The target was a DUF1851 domain-containing protein from Pseudomonas; the sequence may be one domain of it.

Target sequence: MDVIQAIRESWGWVGIDPIEVVGFTGFGNLMIKDGQARYWRLCPETLSCEMIAQTREALDEISKDQAFLRGWYLQPMAEQAEKMLGPLAPGEVYHFVISPVLGGEYDMSNVRCINHVEQIRFCGDLALQIRDLPDGATVRLRVVD

The binder was an antibody Fv, with heavy chain HC and light chain LC, each numbered sequentially from its first residue.

Starting HC and LC sequences: VH: QVQLQESGPGLVAPSQSLSITCTVSGFSLIFFDMNWVRQPPGKGLEWLGMIISRRFRFYNSALKSRLSISKDNSKSQVFLKMNSLHTDDTARYYCARDAFGGMDYWGQGTTLTVSS VL: DIVLTQSPASLSASVGETVTITCRASGNLYGVVAWYQQKQGKSPQLLVYYTDYLEDGVPSRFSGSGSGTQYSLKINSLQPDDFGSYYCQHYGSLPLTFGGGTKLEIK

In silico complex, binder last:
Amino acid sequence: MDVIQAIRESWGWVGIDPIEVVGFTGFGNLMIKDGQARYWRLCPETLSCEMIAQTREALDEISKDQAFLRGWYLQPMAEQAEKMLGPLAPGEVYHFVISPVLGGEYDMSNVRCINHVEQIRFCGDLALQIRDLPDGATVRLRVVD
Amino acid sequence: QVQLQESGPGLVAPSQSLSITCTVSGFSLIFFDMNWVRQPPGKGLEWLGMIISRRFRFYNSALKSRLSISKDNSKSQVFLKMNSLHTDDTARYYCARDAFGGMDYWGQGTTLTVSS
Amino acid sequence: DIVLTQSPASLSASVGETVTITCRASGNLYGVVAWYQQKQGKSPQLLVYYTDYLEDGVPSRFSGSGSGTQYSLKINSLQPDDFGSYYCQHYGSLPLTFGGGTKLEIK
């Protein structure tokens, strides 16, 4: 419930009408069914939320692609994060503190555990703030805590 | 079956611009980031840039001022533009699908010759 | 930008030998390294990603290793089909870069 509301409030500007989360991963990738039974992927790593399938059958075909699953699970990163940071508590995800698309490194020093609802809101608000910036524009990020 | 195919002009004069189209099939560009890589005759691979989602574009630092990458998800096409061509830009140009941590499918490439 | 230096630049070996190709980086790659094989006149093919994960269909005689700034590709018991050029590439940060290549020739 909190997850759906967070998606609606912080990502609704992309045009998603979220009804159901049908899957999620350790780095917080979300598969979301909308009100028209279409399927969206919300990706915190790349600050994106895009419709990826218009039917369940199309989603099932995508789910057979091992290369898609590689980017969906980020399995080597998730395994390393579990070793370095410990297993996730309920409601937690691994999170890149500085998004890789904004200059963050793919390293465990740039990863911590956070609440998944907080990740969804933070990433959605950030994605909105930068949506209209030209390629190569400088973004100053301020890490709190 | 995943396929990528580049098409471009083949021969271009110096100072003109290059446009190459990569047409993909067997997967959706929405799911995968796309790279451009070139290889001069007899030399190694040089990464040119990539497009992540429909928003983020990253370029080789030495070529950044001359490069533009875009895509059209509905046409399954990725585009590379390069301005102010030099003879040193003579190479085979590839598009490649990024499967995070590695480029798992490559086109056959298209040869560009820059000659006066 | 991270510079990748491969060594050796060229290597001659016989079928049945074991060879190792190295990739040294100017900065930490955090294990996000891929290796490619390119045969004469063909497109590159992915062999290894994330240092030591084999791409589907790649023979188990190929193996990757390394950490930090030093990475290697090992080919056990060379087969005739293994001769060609090999490239390392990183994805530890943007922009991506390739190594200069290693040409593996039959002795």
């Amino acid at each position: 419930m909190d997850v759906i509301q967070a998606i609606r409030e912080s990502w609704g500007w992309v045009g998603i009408d979220p009804i159901e989360v049908v899957g999620f991963t350790g780095f917080g990738n979300l598969m979301i069914k909308d009100g028209q039974a279409r399927y969206w992927r919300l990706c915190p790593e790349t600050l994106s939320c895009e419709m990826i399938a218009q039917t369940r059958e199309a989603l099932d075909e995508i789910s057979k692609d091992q290369a898609f699953l590689r980017g969906w699970y980020l399995q080597p990163m998730a395994e390393q994060a579990e070793k370095m940071l410990g297993p996730l508590a309920p409601g937690e995800v691994y999170h890149f503190v500085i998004s890789p698309v904004l200059g963050g490194e793919y390293d465990m020093s740039n990863v911590r555990c956070i609440n998944h609802v907080e990740q969804i809101r933070f990433c959605g608000d950030l994605a909105l703030q930068i949506r209209d910036l030209p390629d190569g524009a400088t973004v100053r990020l301020r890490v709190v805590d | 079956q995943v396929q990528l195919q580049e098409s471009g002009p083949g021969l271009v004069a110096p100072s003109q611009s290059l446009s190459i189209t990569c047409t993909v099939s067997g997967f959706s560009l929405i799911f995968f980031d796309m790279n451009w890589v070139r290889q001069p005759p007899g030399k190694g691979l040089e990464w040119l840039g990539m497009i992540i989602s429909r928003r983020f574009r990253f370029y080789n630092s030495a070529l950044k001022s001359r490069l533009s990458i875009s895509k059209d998800n509905s046409k399954s096409q990725v585009f590379l533009k390069m301005n102010s061509l030099h003879t040193d830009d003579t190479a085979r140009y590839y598009c490649a699908r990024d499967a995070f941590g590695g480029m798992d499918y490559w086109g056959q490439g298209t040869t560009l010759t820059v000659s006066s | 930008d991270i510079v990748l230096t491969q060594s050796p630049a060229s290597l001659s070996a016989s079928v049945g030998e074991t060879v190792t190709i190295t990739c040294r980086a100017s900065g930490n790659l955090y294990g996000v390294v891929a290796w490619y094989q390119q045969k004469q006149g063909k497109s590159p093919q992915l062999l290894v990603y994330y240092t030591d994960y084999l791409e589907d269909g790649v023979p188990s005689r190929f193996s990757g290793s390394g950490s930090g700034t030093q990475y290697s590709l090992k080919i056990n018991s060379l087969q005739p089909d293994d001769f060609g050029s090999y490239y390392c590439q990183h994805y530890g940060s943007l922009p991506l870069t390739f190594g200069g290549g290693t040409k593996l020739e039959i002795k």

Every structure and outcome below came from a model's prediction; nothing was measured at the bench.

The site on the target combined greasy and charged surface. In the starting model, the first two HC loops lay over target Ile52, Ile62, Phe68 and Val101, with target Asp135 at one edge. HC Phe100 and the LC faced target Leu74, Pro76, Met77 and Tyr106, near the acidic residues Glu79, Glu105 and Asp107 and the basic Arg70. Each mutant was compared with the template, the best design so far.

## Trial 1: HC position 100

The mutation was HC phenylalanine 100 to isoleucine, in the third HC loop. The mutant was predicted to bind more weakly, so the starting design stayed the template. Phe100 had packed against target Leu74, Met77 and Tyr106. Ile100 could not be placed with confidence, so its new contacts are unknown. The likely loss was the broad aromatic face, which isoleucine lacks.

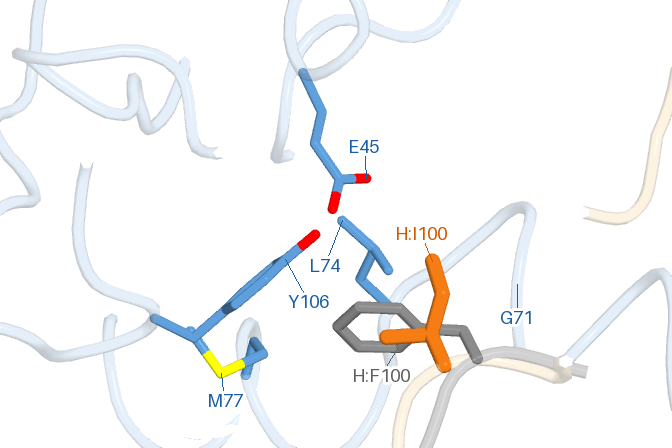
HC phenylalanine 100 to isoleucine, with target Leu74, Met77 and Tyr106 among the residues drawn. In every panel, a dashed line is a polar contact in that particular model; some don't hold up in repeat predictions, and the text doesn't count them.

## Trial 2: LC position 92

The mutation was LC glycine 92 to lysine, in the third LC loop. It was predicted to improve binding, and the mutant became the template. Gly92 had offered only a backbone-to-backbone hydrogen bond with target Tyr106. Lys92 kept that bond and added salt bridges to target Glu105 and Asp107. A positive side chain probably suited this acidic patch, although a few contacts elsewhere disappeared, including the hydrogen bond from LC Tyr30 to Glu105.

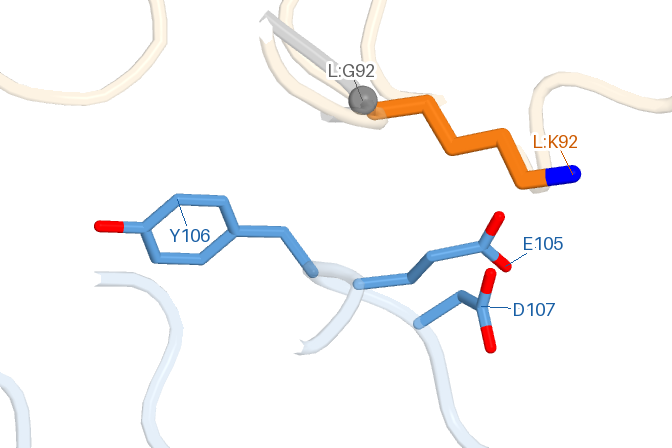
LC glycine 92 to lysine, beside target Glu105, Tyr106 and Asp107.

## Trial 3: HC positions 53 and 58, LC positions 50 and 56

Four mutations were made together: HC serine 53 to asparagine, HC phenylalanine 58 to valine, LC tyrosine 50 to arginine and LC aspartate 56 to leucine. The combination was predicted to destabilize the complex severely, and the template was kept. Before the change, HC Ser53 hydrogen-bonded to target Glu50, HC Phe58 packed on Val101, and LC Tyr50 packed on Pro76 and Met77; LC Asp56 made only slight contact with Gln66. None of the four new side chains had a reliable predicted position. Losing two aromatic side chains from greasy surface may have contributed, but the trial cannot divide the blame.

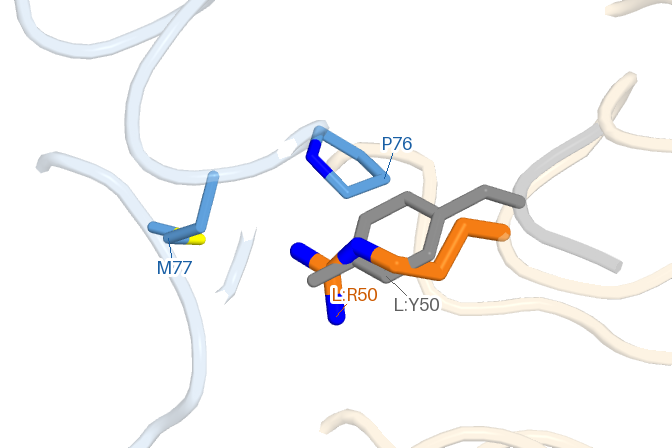
LC tyrosine 50 to arginine, beside target Pro76 and Met77.

## Trial 4: HC position 31

The mutation was HC phenylalanine 31 to alanine, in the first HC loop. Computed binding went up by a large margin, and this mutant became the template. Phe31 had packed on target Ile52 and Ile62; the much smaller Ala31 still touched both, and Phe68 too. Its neighbours also gained contacts: HC Ser28 with Ile62, HC Ile30 with Ile52, and HC Phe32 with Asp65. The smaller side chain may have left room for this closer fit. The gain came despite the loss of salt bridges from HC Arg57 to Asp135 and from LC Lys92 to Asp107.

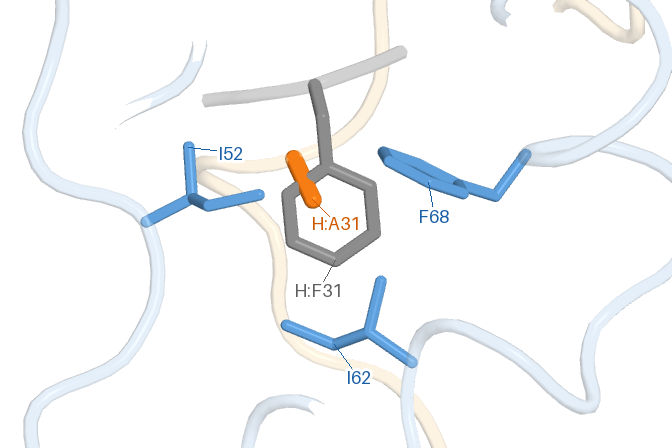
HC phenylalanine 31 to alanine, beside target Ile52, Ile62 and Phe68.

## Trial 5: LC position 92 again

The mutation was LC lysine 92 to leucine. Computed binding was essentially unchanged, and the template kept its lysine. Lys92 had paired with target Glu105 and held the backbone hydrogen bond with Tyr106. Leu92 gave up the salt bridge, kept the backbone bond, and packed on both Glu105 and Tyr106. Greasy contact with the tyrosine probably made up for the lost charge pairing.

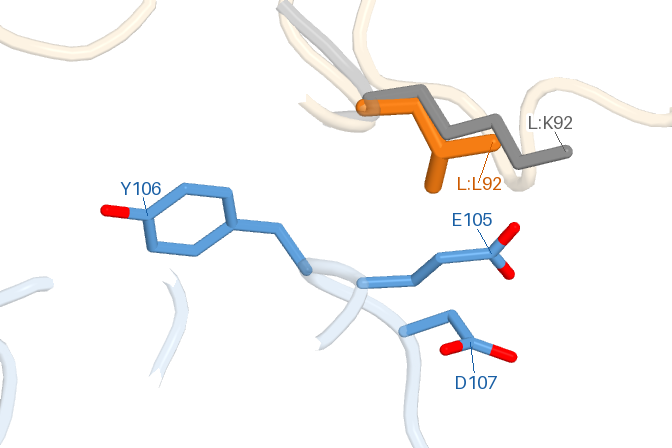
LC lysine 92 to leucine, beside target Glu105, Tyr106 and Asp107.

## Trial 6: HC positions 54 and 55, LC positions 56 and 93

The mutant combined HC arginine 54 to tryptophan, HC arginine 55 to methionine, LC aspartate 56 to serine and LC serine 93 to aspartate. It was predicted to bind far more weakly, leaving the template in place. The HC contacts alone did not foretell this: Trp54 kept its backbone hydrogen bond to target Glu50 and added packing on Trp13, while Met55 packed on Ile130 as well as Arg131. LC position 56 had little contact before and no steady contact after. One plausible liability was LC Asp93, whose negative charge sat close to target Glu105, but no single mutation was isolated.

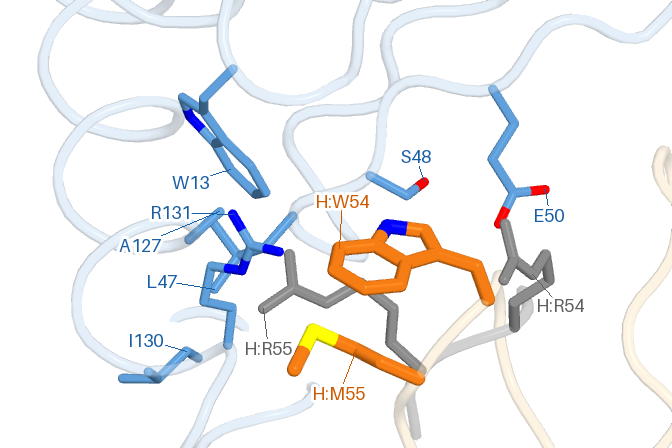
HC arginine 54 to tryptophan and HC arginine 55 to methionine, with target Trp13, Glu50, Ile130 and Arg131 among the residues drawn.

## Trial 7: HC position 53

The mutation was HC serine 53 to glycine, in the second HC loop. It was predicted to leave binding about level, and the template did not change. In this template Ser53 only grazed target Ser48 and Glu50, and Gly53 still grazed Glu50. With so little contact at stake, removing a small side chain probably cost little.

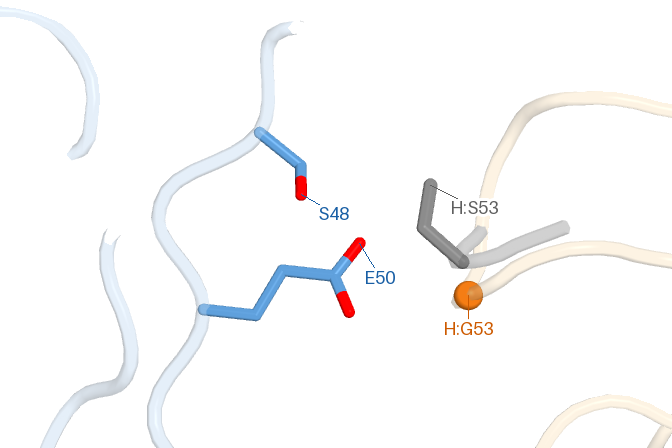
HC serine 53 to glycine, beside target Ser48 and Glu50.

## Trial 8: HC position 52, LC positions 91, 92 and 94

Four mutations were combined: HC isoleucine 52 to valine, LC tyrosine 91 to glutamine, LC lysine 92 to leucine and LC leucine 94 to arginine. Together they were predicted to stabilize the complex, and the mutant became the template. HC Val52 kept its packing on target Thr46 but lost Val101. LC Gln91 touched Tyr106 as lightly as Tyr91 had. Leu92 again exchanged the Glu105 salt bridge for packing on Glu105 and Tyr106, while Arg94 replaced a faint touch on Pro100 with a hydrogen bond to Tyr106. That new polar contact may have helped. Leucine 92 alone had made no clear difference in this same template, so the gain probably depended on the other changes or on the combination.

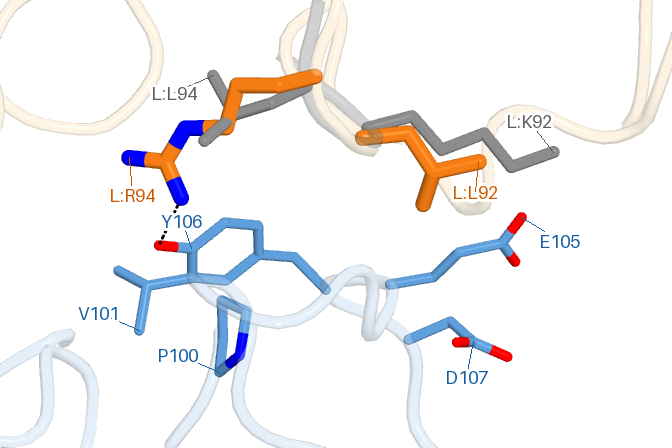
LC lysine 92 to leucine and LC leucine 94 to arginine, with target Pro100, Glu105 and Tyr106 among the residues drawn.

## Trial 9: HC position 57

The mutation was HC arginine 57 to aspartate. Computed binding barely moved, so the template was retained. Arg57 had packed on target Asp135 and formed a salt bridge with it; Asp57 instead placed a negative charge near that negative residue. On charge alone a penalty would be expected, and the contacts do not clearly explain its absence. HC Arg54 also lost its salt bridge with Glu50, while HC Arg55 gained a hydrogen bond to the backbone of Ala127.

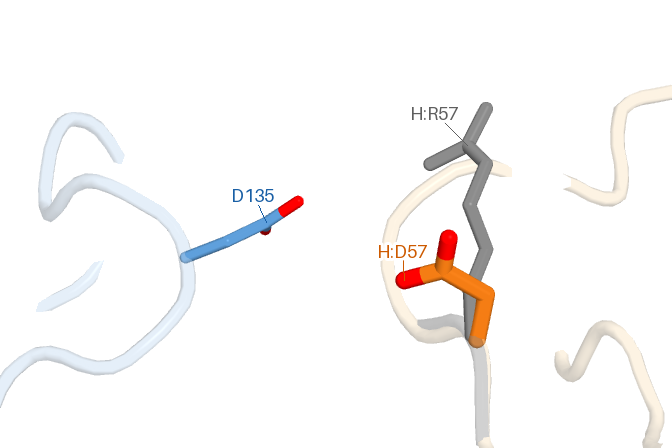
HC arginine 57 to aspartate, beside target Asp135.

## Trial 10: HC positions 28 and 32, LC positions 50 and 94

The mutations were HC serine 28 to methionine, HC phenylalanine 32 to tyrosine, LC tyrosine 50 to arginine and LC arginine 94 to glutamine. This mutant was predicted to impair binding badly, and the template stood. On the HC, Met28 still packed on target Ile62, and Tyr32 kept Ala67 and Phe68 while hydrogen-bonding to Asp65. On the LC, Arg50 retained Pro76 and Met77 but lost packing and a hydrogen bond with Gln80, and Gln94 lost the hydrogen bond to Tyr106. The missing polar contacts on the LC may have mattered, though the four effects cannot be separated.

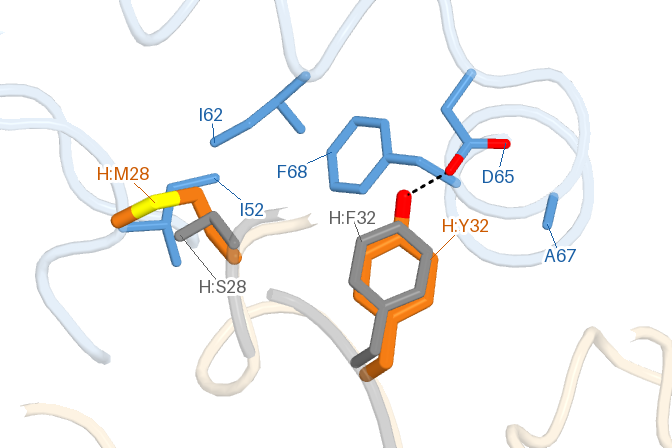
HC serine 28 to methionine and HC phenylalanine 32 to tyrosine, beside target Ile52, Ile62, Asp65, Ala67 and Phe68.

## Trial 11: LC position 56

The mutation was LC aspartate 56 to tryptophan. No clear change in binding was predicted, and the template was unchanged. Asp56 had only brushed target Gln66, and Trp56 found no steady contact. A large aromatic side chain probably adds little where it has no surface to cover.

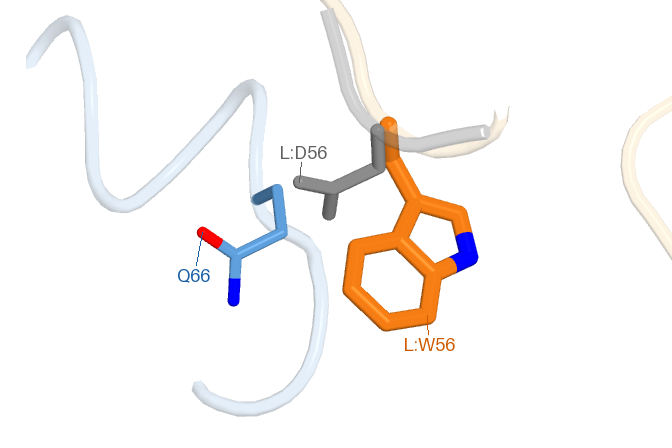
LC aspartate 56 to tryptophan, near target Gln66.

## Trial 12: LC position 55

The mutation was LC glutamate 55 to glutamine. The mutant was predicted to bind about as tightly as the template, which was kept. Glu55 had formed a salt bridge with target Arg70; the neutral Gln55 made a hydrogen bond to the same residue. Keeping a polar partner for the arginine was probably enough here.

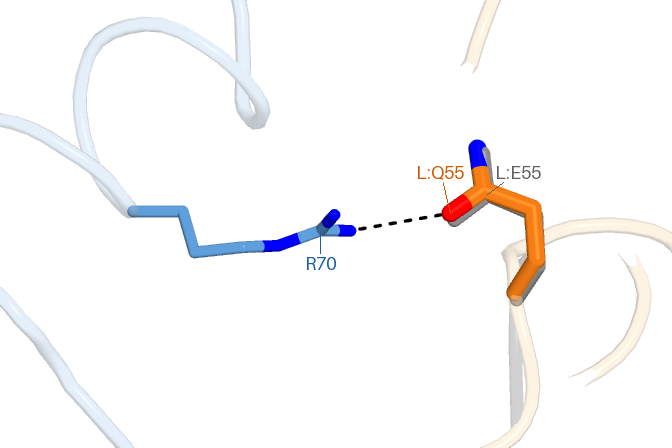
LC glutamate 55 to glutamine, beside target Arg70.

## Trial 13: HC position 98

The mutation was HC aspartate 98 to glutamate, in the third HC loop. Predicted binding stayed level, and so did the template. Asp98 had no steady target contact, and the longer Glu98 merely grazed Ala67. The charge was unchanged and the contact slight, which fits the flat result.

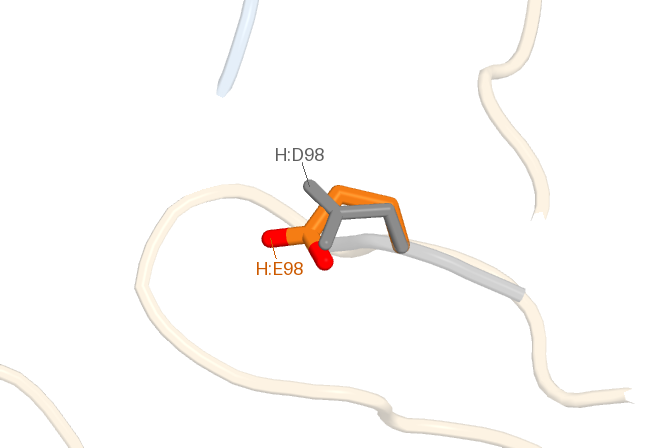
HC aspartate 98 to glutamate, with no target residue close enough to be drawn.

## Trial 14: LC position 93

The mutation was LC serine 93 to glycine. It was predicted to make no clear difference, and the template was carried through unchanged. Ser93 had packed on target Glu105; Gly93 made no steady contact. That small contact probably contributed little.

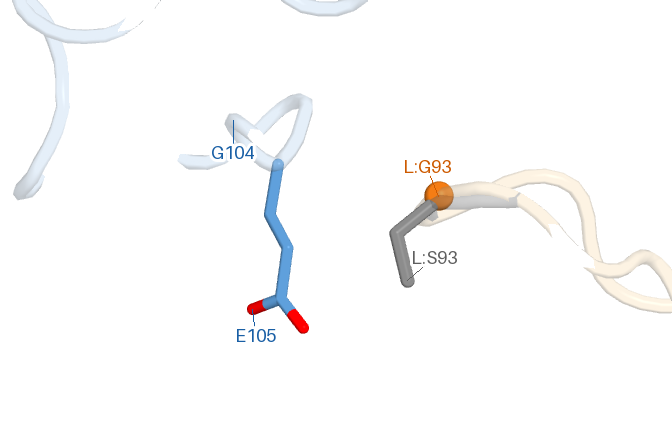
LC serine 93 to glycine, beside target Gly104 and Glu105.

## The resulting design

The best design was the mutant from trial 8, carrying HC Ala31 and Val52 with LC Gln91, Leu92 and Arg94. It was predicted to bind far more tightly than the start, with a confidently modelled interface.

Final HC and LC sequences: VH: QVQLQESGPGLVAPSQSLSITCTVSGFSLIAFDMNWVRQPPGKGLEWLGMIVSRRFRFYNSALKSRLSISKDNSKSQVFLKMNSLHTDDTARYYCARDAFGGMDYWGQGTTLTVSS VL: DIVLTQSPASLSASVGETVTITCRASGNLYGVVAWYQQKQGKSPQLLVYYTDYLEDGVPSRFSGSGSGTQYSLKINSLQPDDFGSYYCQHQLSRPLTFGGGTKLEIK

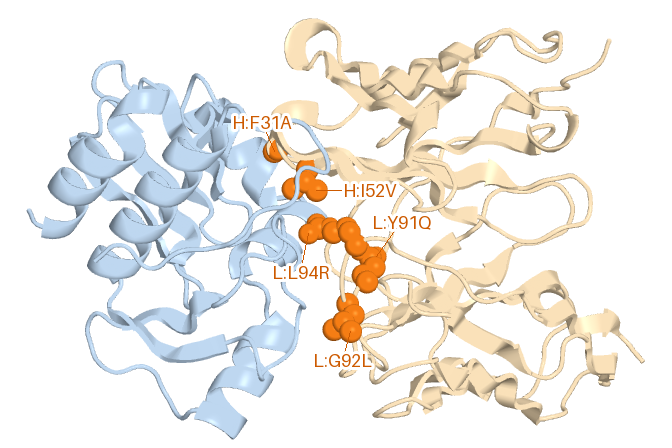
The whole final complex, with the target in pale blue, the binder in pale orange and the side chains that differ from the start as orange spheres.

## What this target wants from a binder

The predictions favored a small residue at HC 31, where alanine clearly beat phenylalanine over target Ile52, Ile62 and Phe68. They favored phenylalanine over isoleucine at HC 100, in the greasy area around Leu74, Met77 and Tyr106. At LC 92, lysine improved on glycine by reaching the acidic patch, and leucine then served equally well by packing on Tyr106. Arginine at LC 94 looked useful for its hydrogen bond to Tyr106, but it was only tested in company.

Tyrosine at LC 50 is the cautious choice against Pro76, Met77 and Gln80: arginine there appeared in two strongly weakened mutants, each with other mutations. An acidic residue at LC 93, near Glu105, is also best avoided, with the same doubt. At LC 55, either glutamate or glutamine could partner Arg70. HC 53 and LC 93 tolerated glycine, HC 98 accepted glutamate, and LC 56 accepted tryptophan, so these positions offered little leverage. HC 57 tolerated even a reversal of charge beside Asp135, a warning that one visible salt bridge need not carry the predicted binding.